Student: What is the starting design, and how does it sit on its target?

The target, an anti-sigma factor antagonist from Actinomycetes: MKQLQQRTTYVQSIPVVSLSGEIDMMSSAPVTSNLAALLDRKPPALVVDLREVRFFGSGGIRTLVETQNTADELGVRFGVVSDSRIVLRPLQMTAVDQLLLIFGSVDNAVTALANTR

The starting nanobody: EVQLVESGGGLVQPGGSLTLSCAASGFTFSDYSMAWYRQAPGKKRELVAGINIADITRYADSVKGRFTISRDNAKNSVYLQMNSLRAEDTAVYYCAASATSVFLPSSMSYWGQGTLVTVSS

Here is the predicted structure of the unmutated complex.
Amino acid sequence: MKQLQQRTTYVQSIPVVSLSGEIDMMSSAPVTSNLAALLDRKPPALVVDLREVRFFGSGGIRTLVETQNTADELGVRFGVVSDSRIVLRPLQMTAVDQLLLIFGSVDNAVTALANTR
Amino acid sequence: EVQLVESGGGLVQPGGSLTLSCAASGFTFSDYSMAWYRQAPGKKRELVAGINIADITRYADSVKGRFTISRDNAKNSVYLQMNSLRAEDTAVYYCAASATSVFLPSSMSYWGQGTLVTVSS
């Protein structure tokens, strides 16, 4: 049984969803649903922090792509935070890393995204 | 104040090697993706190589196997080792920094002033 945890905090009114554990096909649906619900509130931006993720498979990639698409439809900026090869390598291999705004820290993400309308 | 200072450009013969360096200051270097771009006369600026904060690299097809990008976070520096140089590599080379993983020119927060590399007999 794979363990995934989600925690939502707010920085400058921007929801930051921190994930820890393993993101795969079985665990990704609750994440996708939570992110979509947050986007429906049309926050200033949305940030997903993946720095504590220990496995990141195709389910995780799909969640990020779907969330980006929903964010685009709603006019909400979406940022991803990761500094690890566990997340960045799969994203680079699929070229999804060039479709997402991926930051090295939550502070950088919030700073960049808070300057949008 | 942010500065990106390139060095190491010059004149080199075909088949030769050259190392470009870029010293960065004024930002938290380890949080930034770094890239080398080049622009030849009459051409658009193009990505040569990029390296993200996890040291994952990417290269233009035209330089794969010949060029190597690297970074040293302790020295706030990024490097481009250029081997087996060809006339088509002649260009002004620019160091650039982005707070994100995206290597489009419009995504770069900071640019250096460039260093000229000329590959000629």

Tutor: All structures and binding changes here are predicted, not measured. Numbering runs sequentially along each chain. In the binder's CDR2 loop, Ile53, Ala54 and Ile56 cover target Asp83 and the helical residues Arg85, Leu88, Arg89 and Gln92, while binder Arg58 rests on target Gln98. In CDR3, Thr100 lies against target Phe103, and binder Ser101 hydrogen-bonds to target Asp97, Gln98 and Ile102. The backbone of the binder's own Phe103 also bonds to target Gln98.

Student: What do D31T and V102S do together?

Tutor: Binder Asp31, in CDR1, grazes target Gly104, Ser105 and Asn108, and binder Val102 brushes target Asp97, Gln98, Leu100 and Leu101. Predicted affinity is about the same, so the starting design stays. Thr31 meets Gly104 and hydrogen-bonds to Asn108, but Ser102 has no lasting contact, and binder Ser101 loses its bonds to Asp97 and Gln98. Gains and losses may cancel.

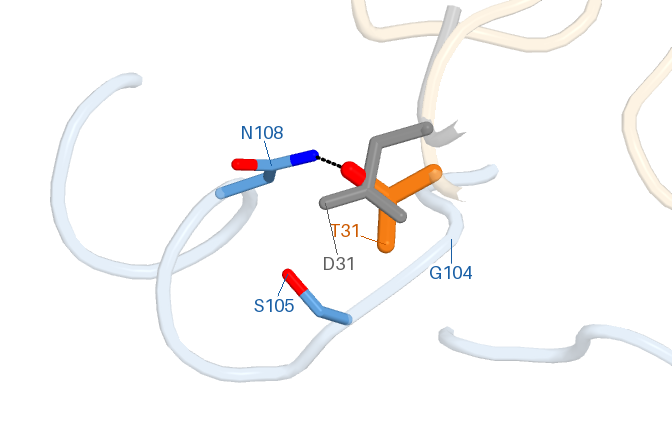
D31T beside target Gly104, Ser105 and Asn108, with the old side chain gray, the new one orange and target residues blue. Dashes in these pictures mark polar contacts in a single prediction; a bond that most other predictions lack is treated as absent in the text.

Student: What about S101L with V102Y?

Tutor: These replace the serine bonded to target Asp97, Gln98 and Ile102 and its loosely engaged neighbour. The variant is predicted to bind worse and is set aside. No reliable pose emerges. The larger side chains may crowd the site, but neither can be blamed individually.

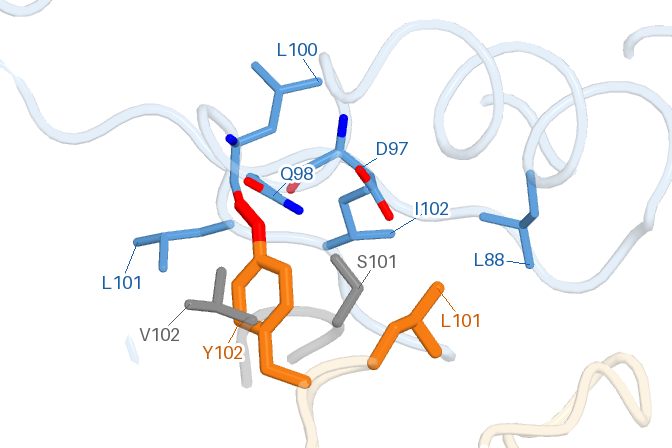
S101L and V102Y near target Asp97, Gln98, Leu101 and Ile102.

Student: And S101T with S107F?

Tutor: Binder Ser101 holds those same hydrogen bonds, while Ser107 has no stable contact. The pair is expected to enhance affinity greatly, giving the best design so far. Thr101 keeps the serine's bonds, and Phe107 lies against target Leu101. Binder Ile53, Ala99 and Val102 also settle against target Leu88, Phe103 and Gln98, respectively. Added nonpolar contact around intact hydrogen bonds probably helps, though the credit cannot be divided here.

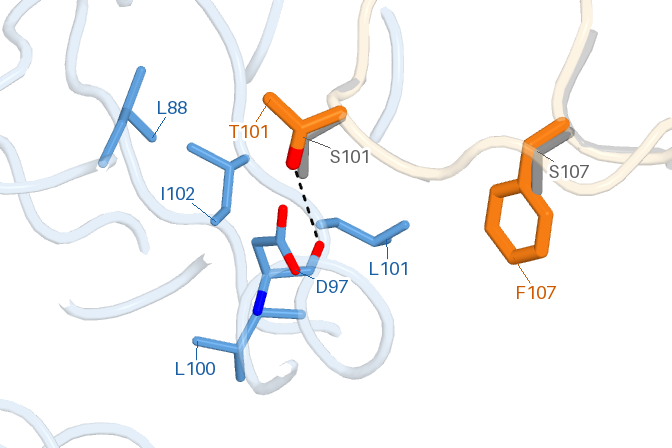
S101T and S107F with target Leu88, Asp97, Leu101 and Ile102.

Student: With both carried forward, what does Y32A do?

Tutor: Binder Tyr32 only skims target Asn108. The variant is predicted to bind far worse, so tyrosine stays. Ala32 makes no lasting contact, and binder Ala99 leaves target Phe103. That hardly explains so large a loss; perhaps the ring supports the shape of CDR3.

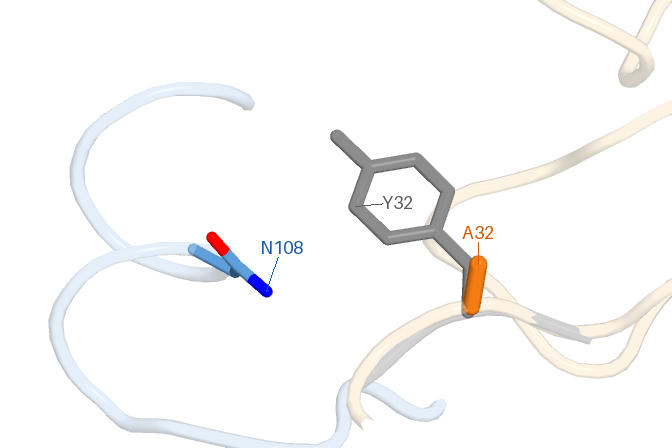
Y32A beside target Asn108.

Student: How does F107L fare?

Tutor: Binder Phe107 rests on target Leu101. The edit is expected to reduce affinity and is dropped. Leucine is also hydrophobic but scarcely reaches Leu101, suggesting that the ring's size matters. Binder Thr101 also loses its bond to the backbone of target Asp97.

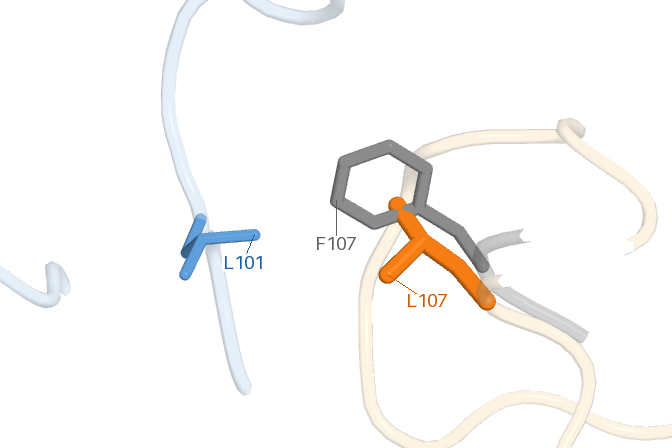
F107L beside target Leu101.

Student: What if A54T accompanies F107L?

Tutor: Binder Ala54 nestles against target Ser84, Arg85 and Leu88, its backbone bonded to Arg85, while binder Phe107 covers target Leu101. This variant is predicted to bind much worse, and neither edit is kept. Its placement is uncertain. Since F107L alone costs less, threonine probably adds harm, perhaps because its branched side chain lacks room.

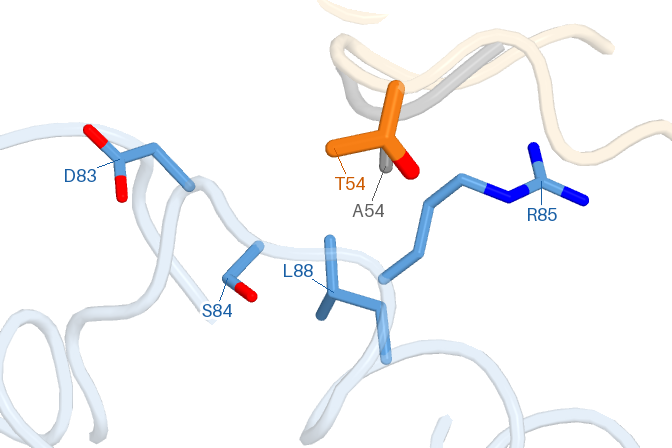
A54T among target Asp83, Ser84, Arg85 and Leu88.

Student: What happens with L104R?

Tutor: Binder Leu104 has no persistent contact with the target. Arginine is expected to enhance affinity, and it joins the best design so far. It hydrogen-bonds to the backbone of target Gln98. The likely advantage is a long side chain that can donate a bond to a carbonyl, which leucine cannot do.

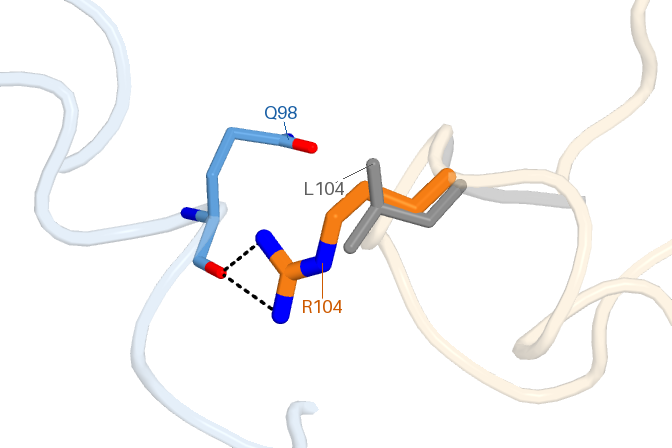
L104R beside target Gln98.

Student: And A54E on that design?

Tutor: The alanine sits against target Ser84, Arg85 and Leu88. Glutamate is expected to reduce affinity sharply, so alanine remains. There is no dependable pose to inspect. Although target Arg85 offers an opposite charge, this result and the threonine variant both suggest a space suited to a very small residue.

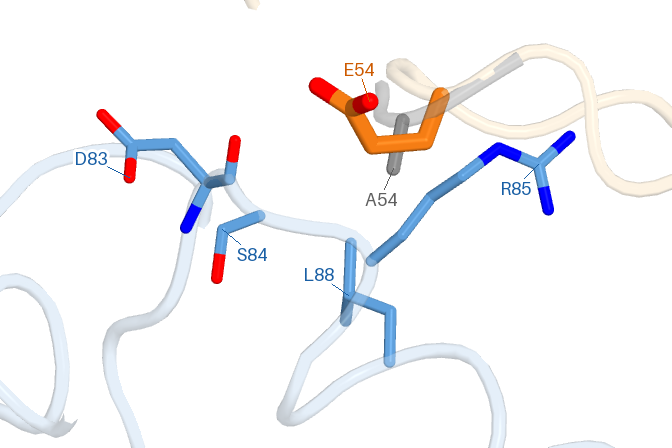
A54E among target Asp83, Ser84, Arg85 and Leu88.

Student: What does T101A change?

Tutor: Binder Thr101 bonds through its hydroxyl to the backbone of target Asp97, and through its own backbone to target Gln98 and Ile102. The variant is predicted to bind far worse and is discarded. Alanine retains the latter bonds but lacks the hydroxyl, and binder Ile53 leaves target Leu88. A new salt bridge from binder Arg58 to Asp97 apparently cannot replace threonine's bond and fit.

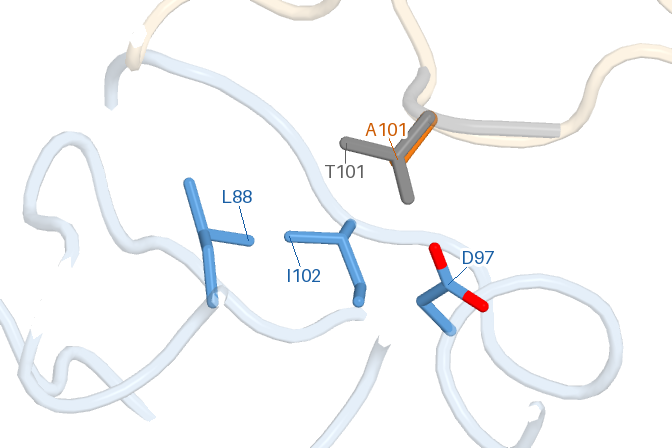
T101A with target Leu88, Asp97 and Ile102.

Student: How about V102I?

Tutor: Binder Val102 leans on target Gln98. With isoleucine the design is predicted to bind better, and the edit is carried forward. It touches the same glutamine, so the contacts do not explain the gain. The extra carbon may simply fill the space more fully.

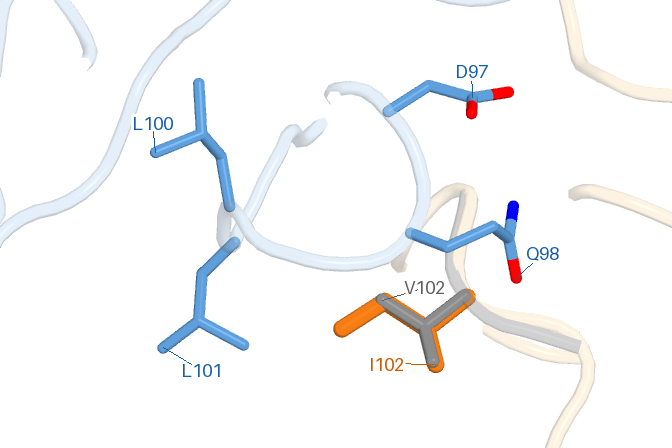
V102I near target Asp97, Gln98, Leu100 and Leu101.

Student: What is the effect of T100M?

Tutor: Binder Thr100 lies against target Phe103. Methionine is expected to reduce affinity substantially, so threonine stays. Met100 reaches target Leu101 as well as Phe103, but binder Thr101 and Arg104 lose their bonds to the backbones of target Asp97 and Gln98. The longer side chain may shift the loop, gaining contact at the expense of more useful hydrogen bonds.

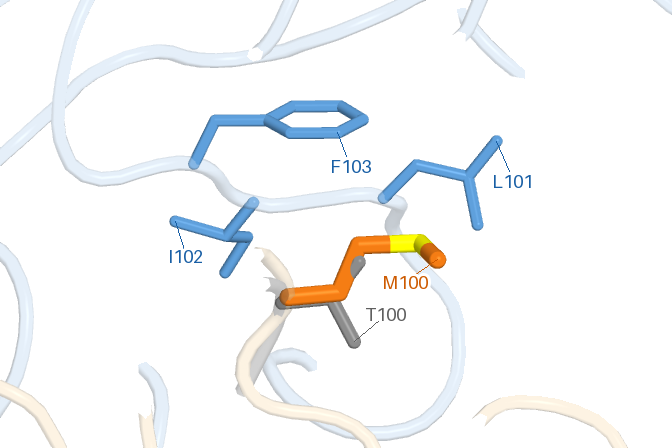
T100M with target Leu101, Ile102 and Phe103.

Student: And I53K, in CDR2?

Tutor: Binder Ile53 touches target Asp83 and Leu88. The lysine variant is predicted to bind worse and is not kept. Lys53 bonds to the backbone of target Ile102 and lies along target Phe103 and Gly104, with no salt bridge to Asp83. Giving up Leu88 and partly burying a charge may outweigh the new bond.

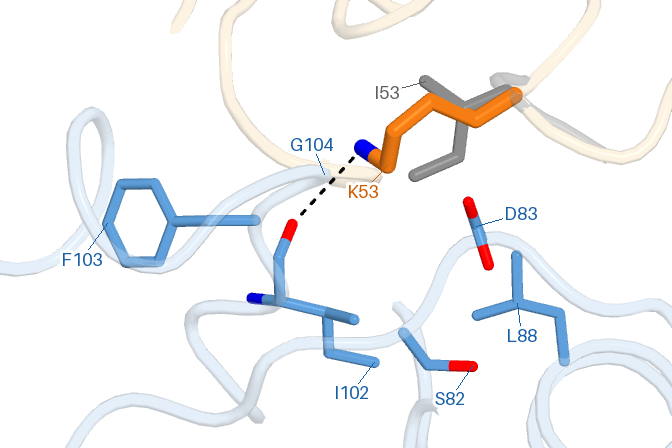
I53K among target Asp83, Leu88, Ile102, Phe103 and Gly104.

Student: What comes of I56L?

Tutor: Binder Ile56 sits on the target helix at Leu88, Arg89 and Gln92. The edit is expected to enhance affinity, making this the best design so far. Leucine keeps those contacts and adds target Arg85, while the backbone of binder Thr57 gains a bond to Gln92. Moving the branch farther from the backbone probably lets CDR2 fit the helix more closely.

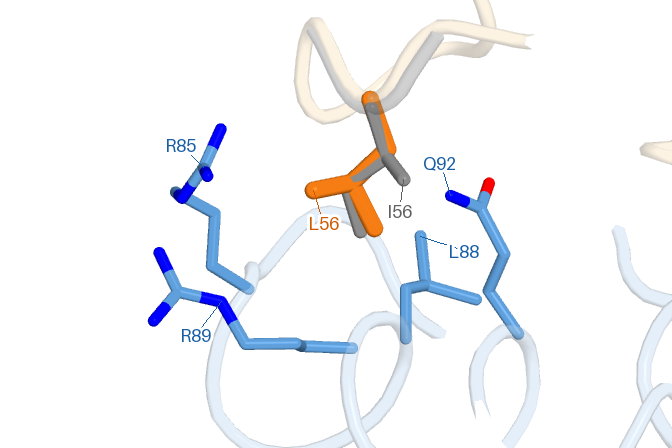
I56L against target Arg85, Leu88, Arg89 and Gln92.

Student: How does I102H compare with that design?

Tutor: Binder Ile102 rests against target Gln98. With histidine the design is predicted to bind worse, so isoleucine remains. His102 still touches Gln98 and adds a bond to the backbone of target Leu100. However, binder Thr57 and Thr101 lose their bonds to target Gln92 and Asp97, and binder Arg58 leaves Gln98. Accommodating the polar ring seems to disturb the wider interface.

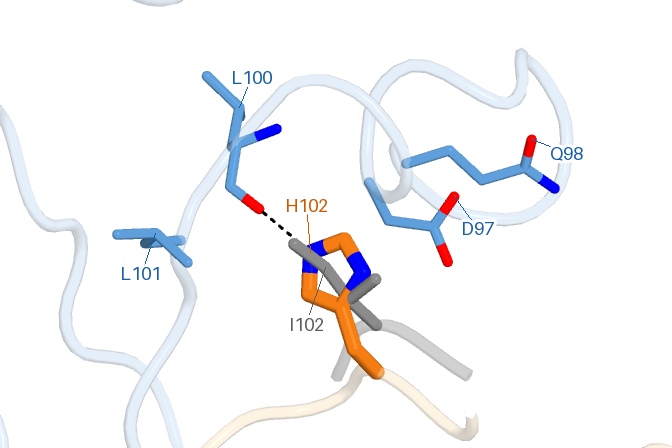
I102H near target Asp97, Gln98, Leu100 and Leu101.

Student: What about T101W?

Tutor: Binder Thr101 links target Asp97, Gln98 and Ile102. Tryptophan is expected to reduce affinity greatly and is rejected. The complex cannot be modelled with confidence, but such a bulky ring probably cannot fit where the two backbones meet.

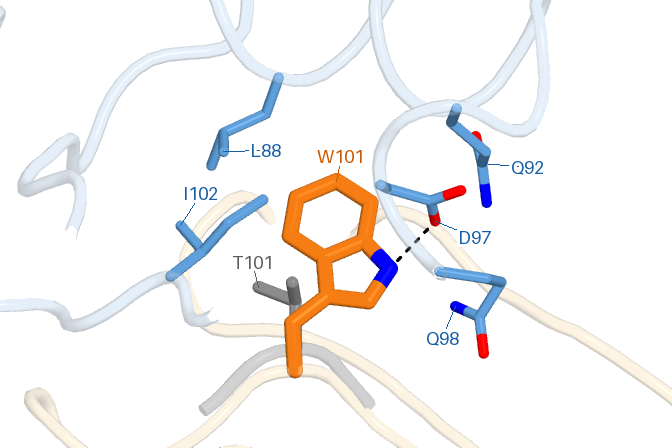
T101W among target Leu88, Gln92, Asp97, Gln98 and Ile102.

Student: And T101N?

Tutor: It replaces the same threonine, with the same bonds. This variant is predicted to bind much worse, so threonine stays. Asn101 bonds to the backbones of target Asp97, Leu100 and Ile102, and binder Arg58 forms a salt bridge with Asp97. Yet both Asn101 and binder Arg104 lack the earlier bonds to target Gln98, and binder Ile53 leaves target Leu88. The loop's geometry appears to matter more than extra polar partners.

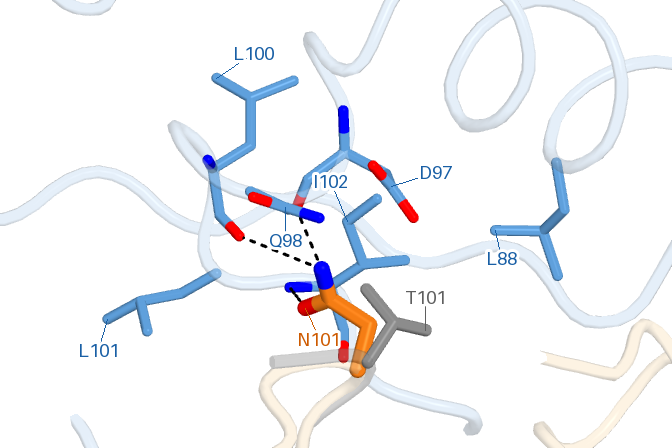
T101N with target Asp97, Gln98, Leu100 and Ile102.

Student: What do T101I and I102Q do as a pair?

Tutor: Binder Thr101 supplies its hydroxyl to target Asp97, and binder Ile102 touches target Gln98. Together the edits are expected to reduce affinity steeply, and both are dropped. Ile101 touches Asp97 without bonding to it, while Gln102 bonds to the backbones of target Asp97 and Leu100. Binder Phe103 and Arg104 lose their bonds to Gln98, as does binder Thr57 to target Gln92. The rearranged network may explain the loss, but neither edit is isolated.

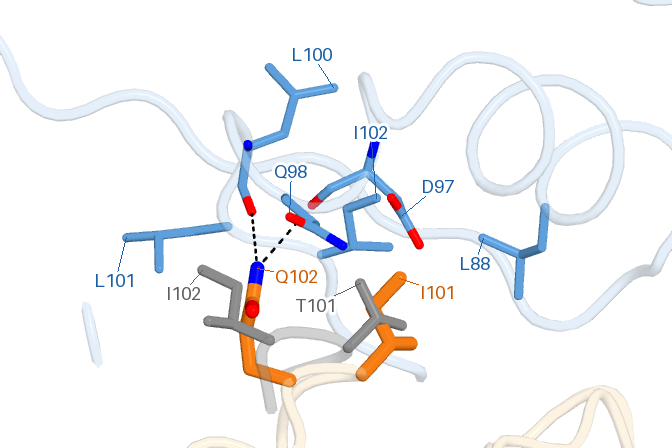
T101I and I102Q near target Asp97, Gln98, Leu100 and Ile102.

Student: What does D31S do?

Tutor: Binder Asp31 lightly touches target Gly104, Ser105 and Asn108. Affinity is expected to stay about level, so aspartate is retained. Ser31 bonds to Asn108, and binder Ile53 gains contact with Gly104. At this edge of the site, a new hydrogen bond may merely replace one to water.

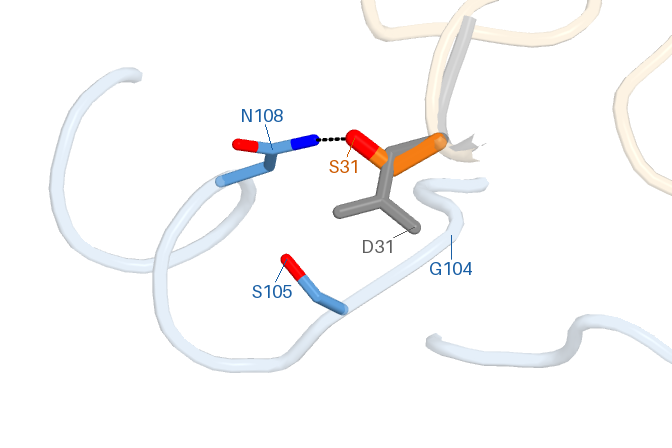
D31S beside target Gly104, Ser105 and Asn108.

Student: And I53W?

Tutor: Binder Ile53 contacts target Asp83 and Leu88. The variant is predicted to bind better, and the edit is kept. Trp53 holds Leu88, spreads over target Ile102, Phe103 and Gly104, and bonds to the backbone of target Ser82. Binder Asp31 gains a bond to target Ser105, although binder Ala54 loses its packing. Unlike lysine, tryptophan covers this patch without a charge and without leaving Leu88, which probably explains the difference.

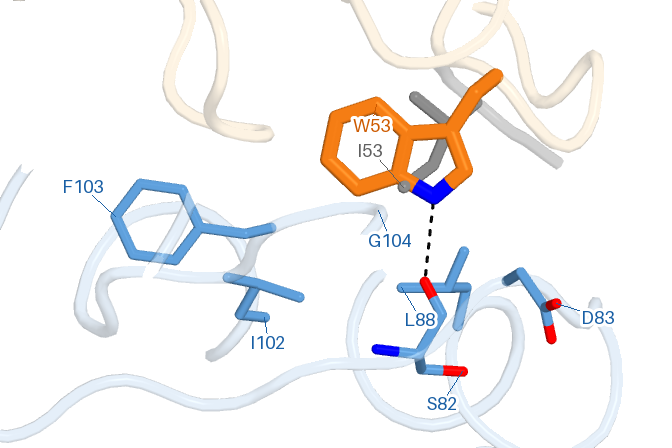
I53W among target Ser82, Leu88, Ile102, Phe103 and Gly104.

Student: Which design is best overall?

Tutor: The one carrying I53W, I56L, S101T, V102I, L104R and S107F. It is predicted to bind far better than the start, with a confidently modelled interface.

Its sequence: EVQLVESGGGLVQPGGSLTLSCAASGFTFSDYSMAWYRQAPGKKRELVAGINWADLTRYADSVKGRFTISRDNAKNSVYLQMNSLRAEDTAVYYCAASATTIFRPSFMSYWGQGTLVTVSS

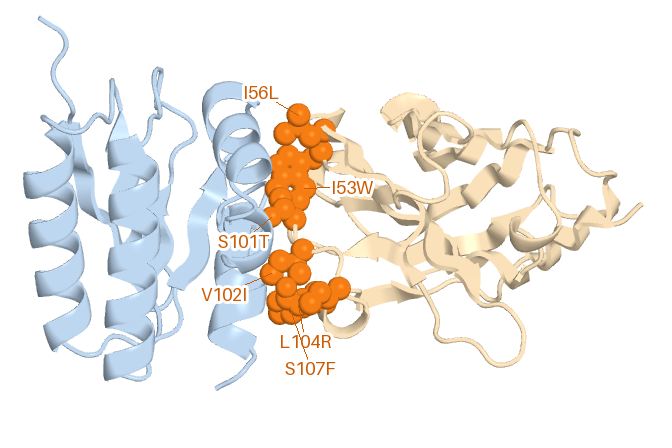
The final complex, with the target pale blue, the binder pale orange and side chains that differ from the start as orange spheres.

Student: What does this target want from a binder?

Tutor: The predictions favor a CDR3 hydrogen-bonded along the target from Asp97 to Ile102. At its centre, binder position 101 suits a small hydroxyl-bearing residue, threonine in the best design. Around it they favor the binder's Thr100 against target Phe103, its Ile102 and Arg104 at target Gln98, and its aromatic Phe107 on target Leu101.

In CDR2 they favor a broad aromatic residue at 53, a tiny one at 54, and leucine at 56 against the target helix. In CDR1, Tyr32 is worth keeping despite its slight contact, whereas position 31 tolerates small polar alternatives.

They disfavor lysine at binder position 53, larger residues at 54, methionine at 100, histidine at 102, and either added bulk or a missing hydroxyl at 101. Above all, they disfavor new contacts that come at the cost of the existing hydrogen bonds to target Asp97 and Gln98.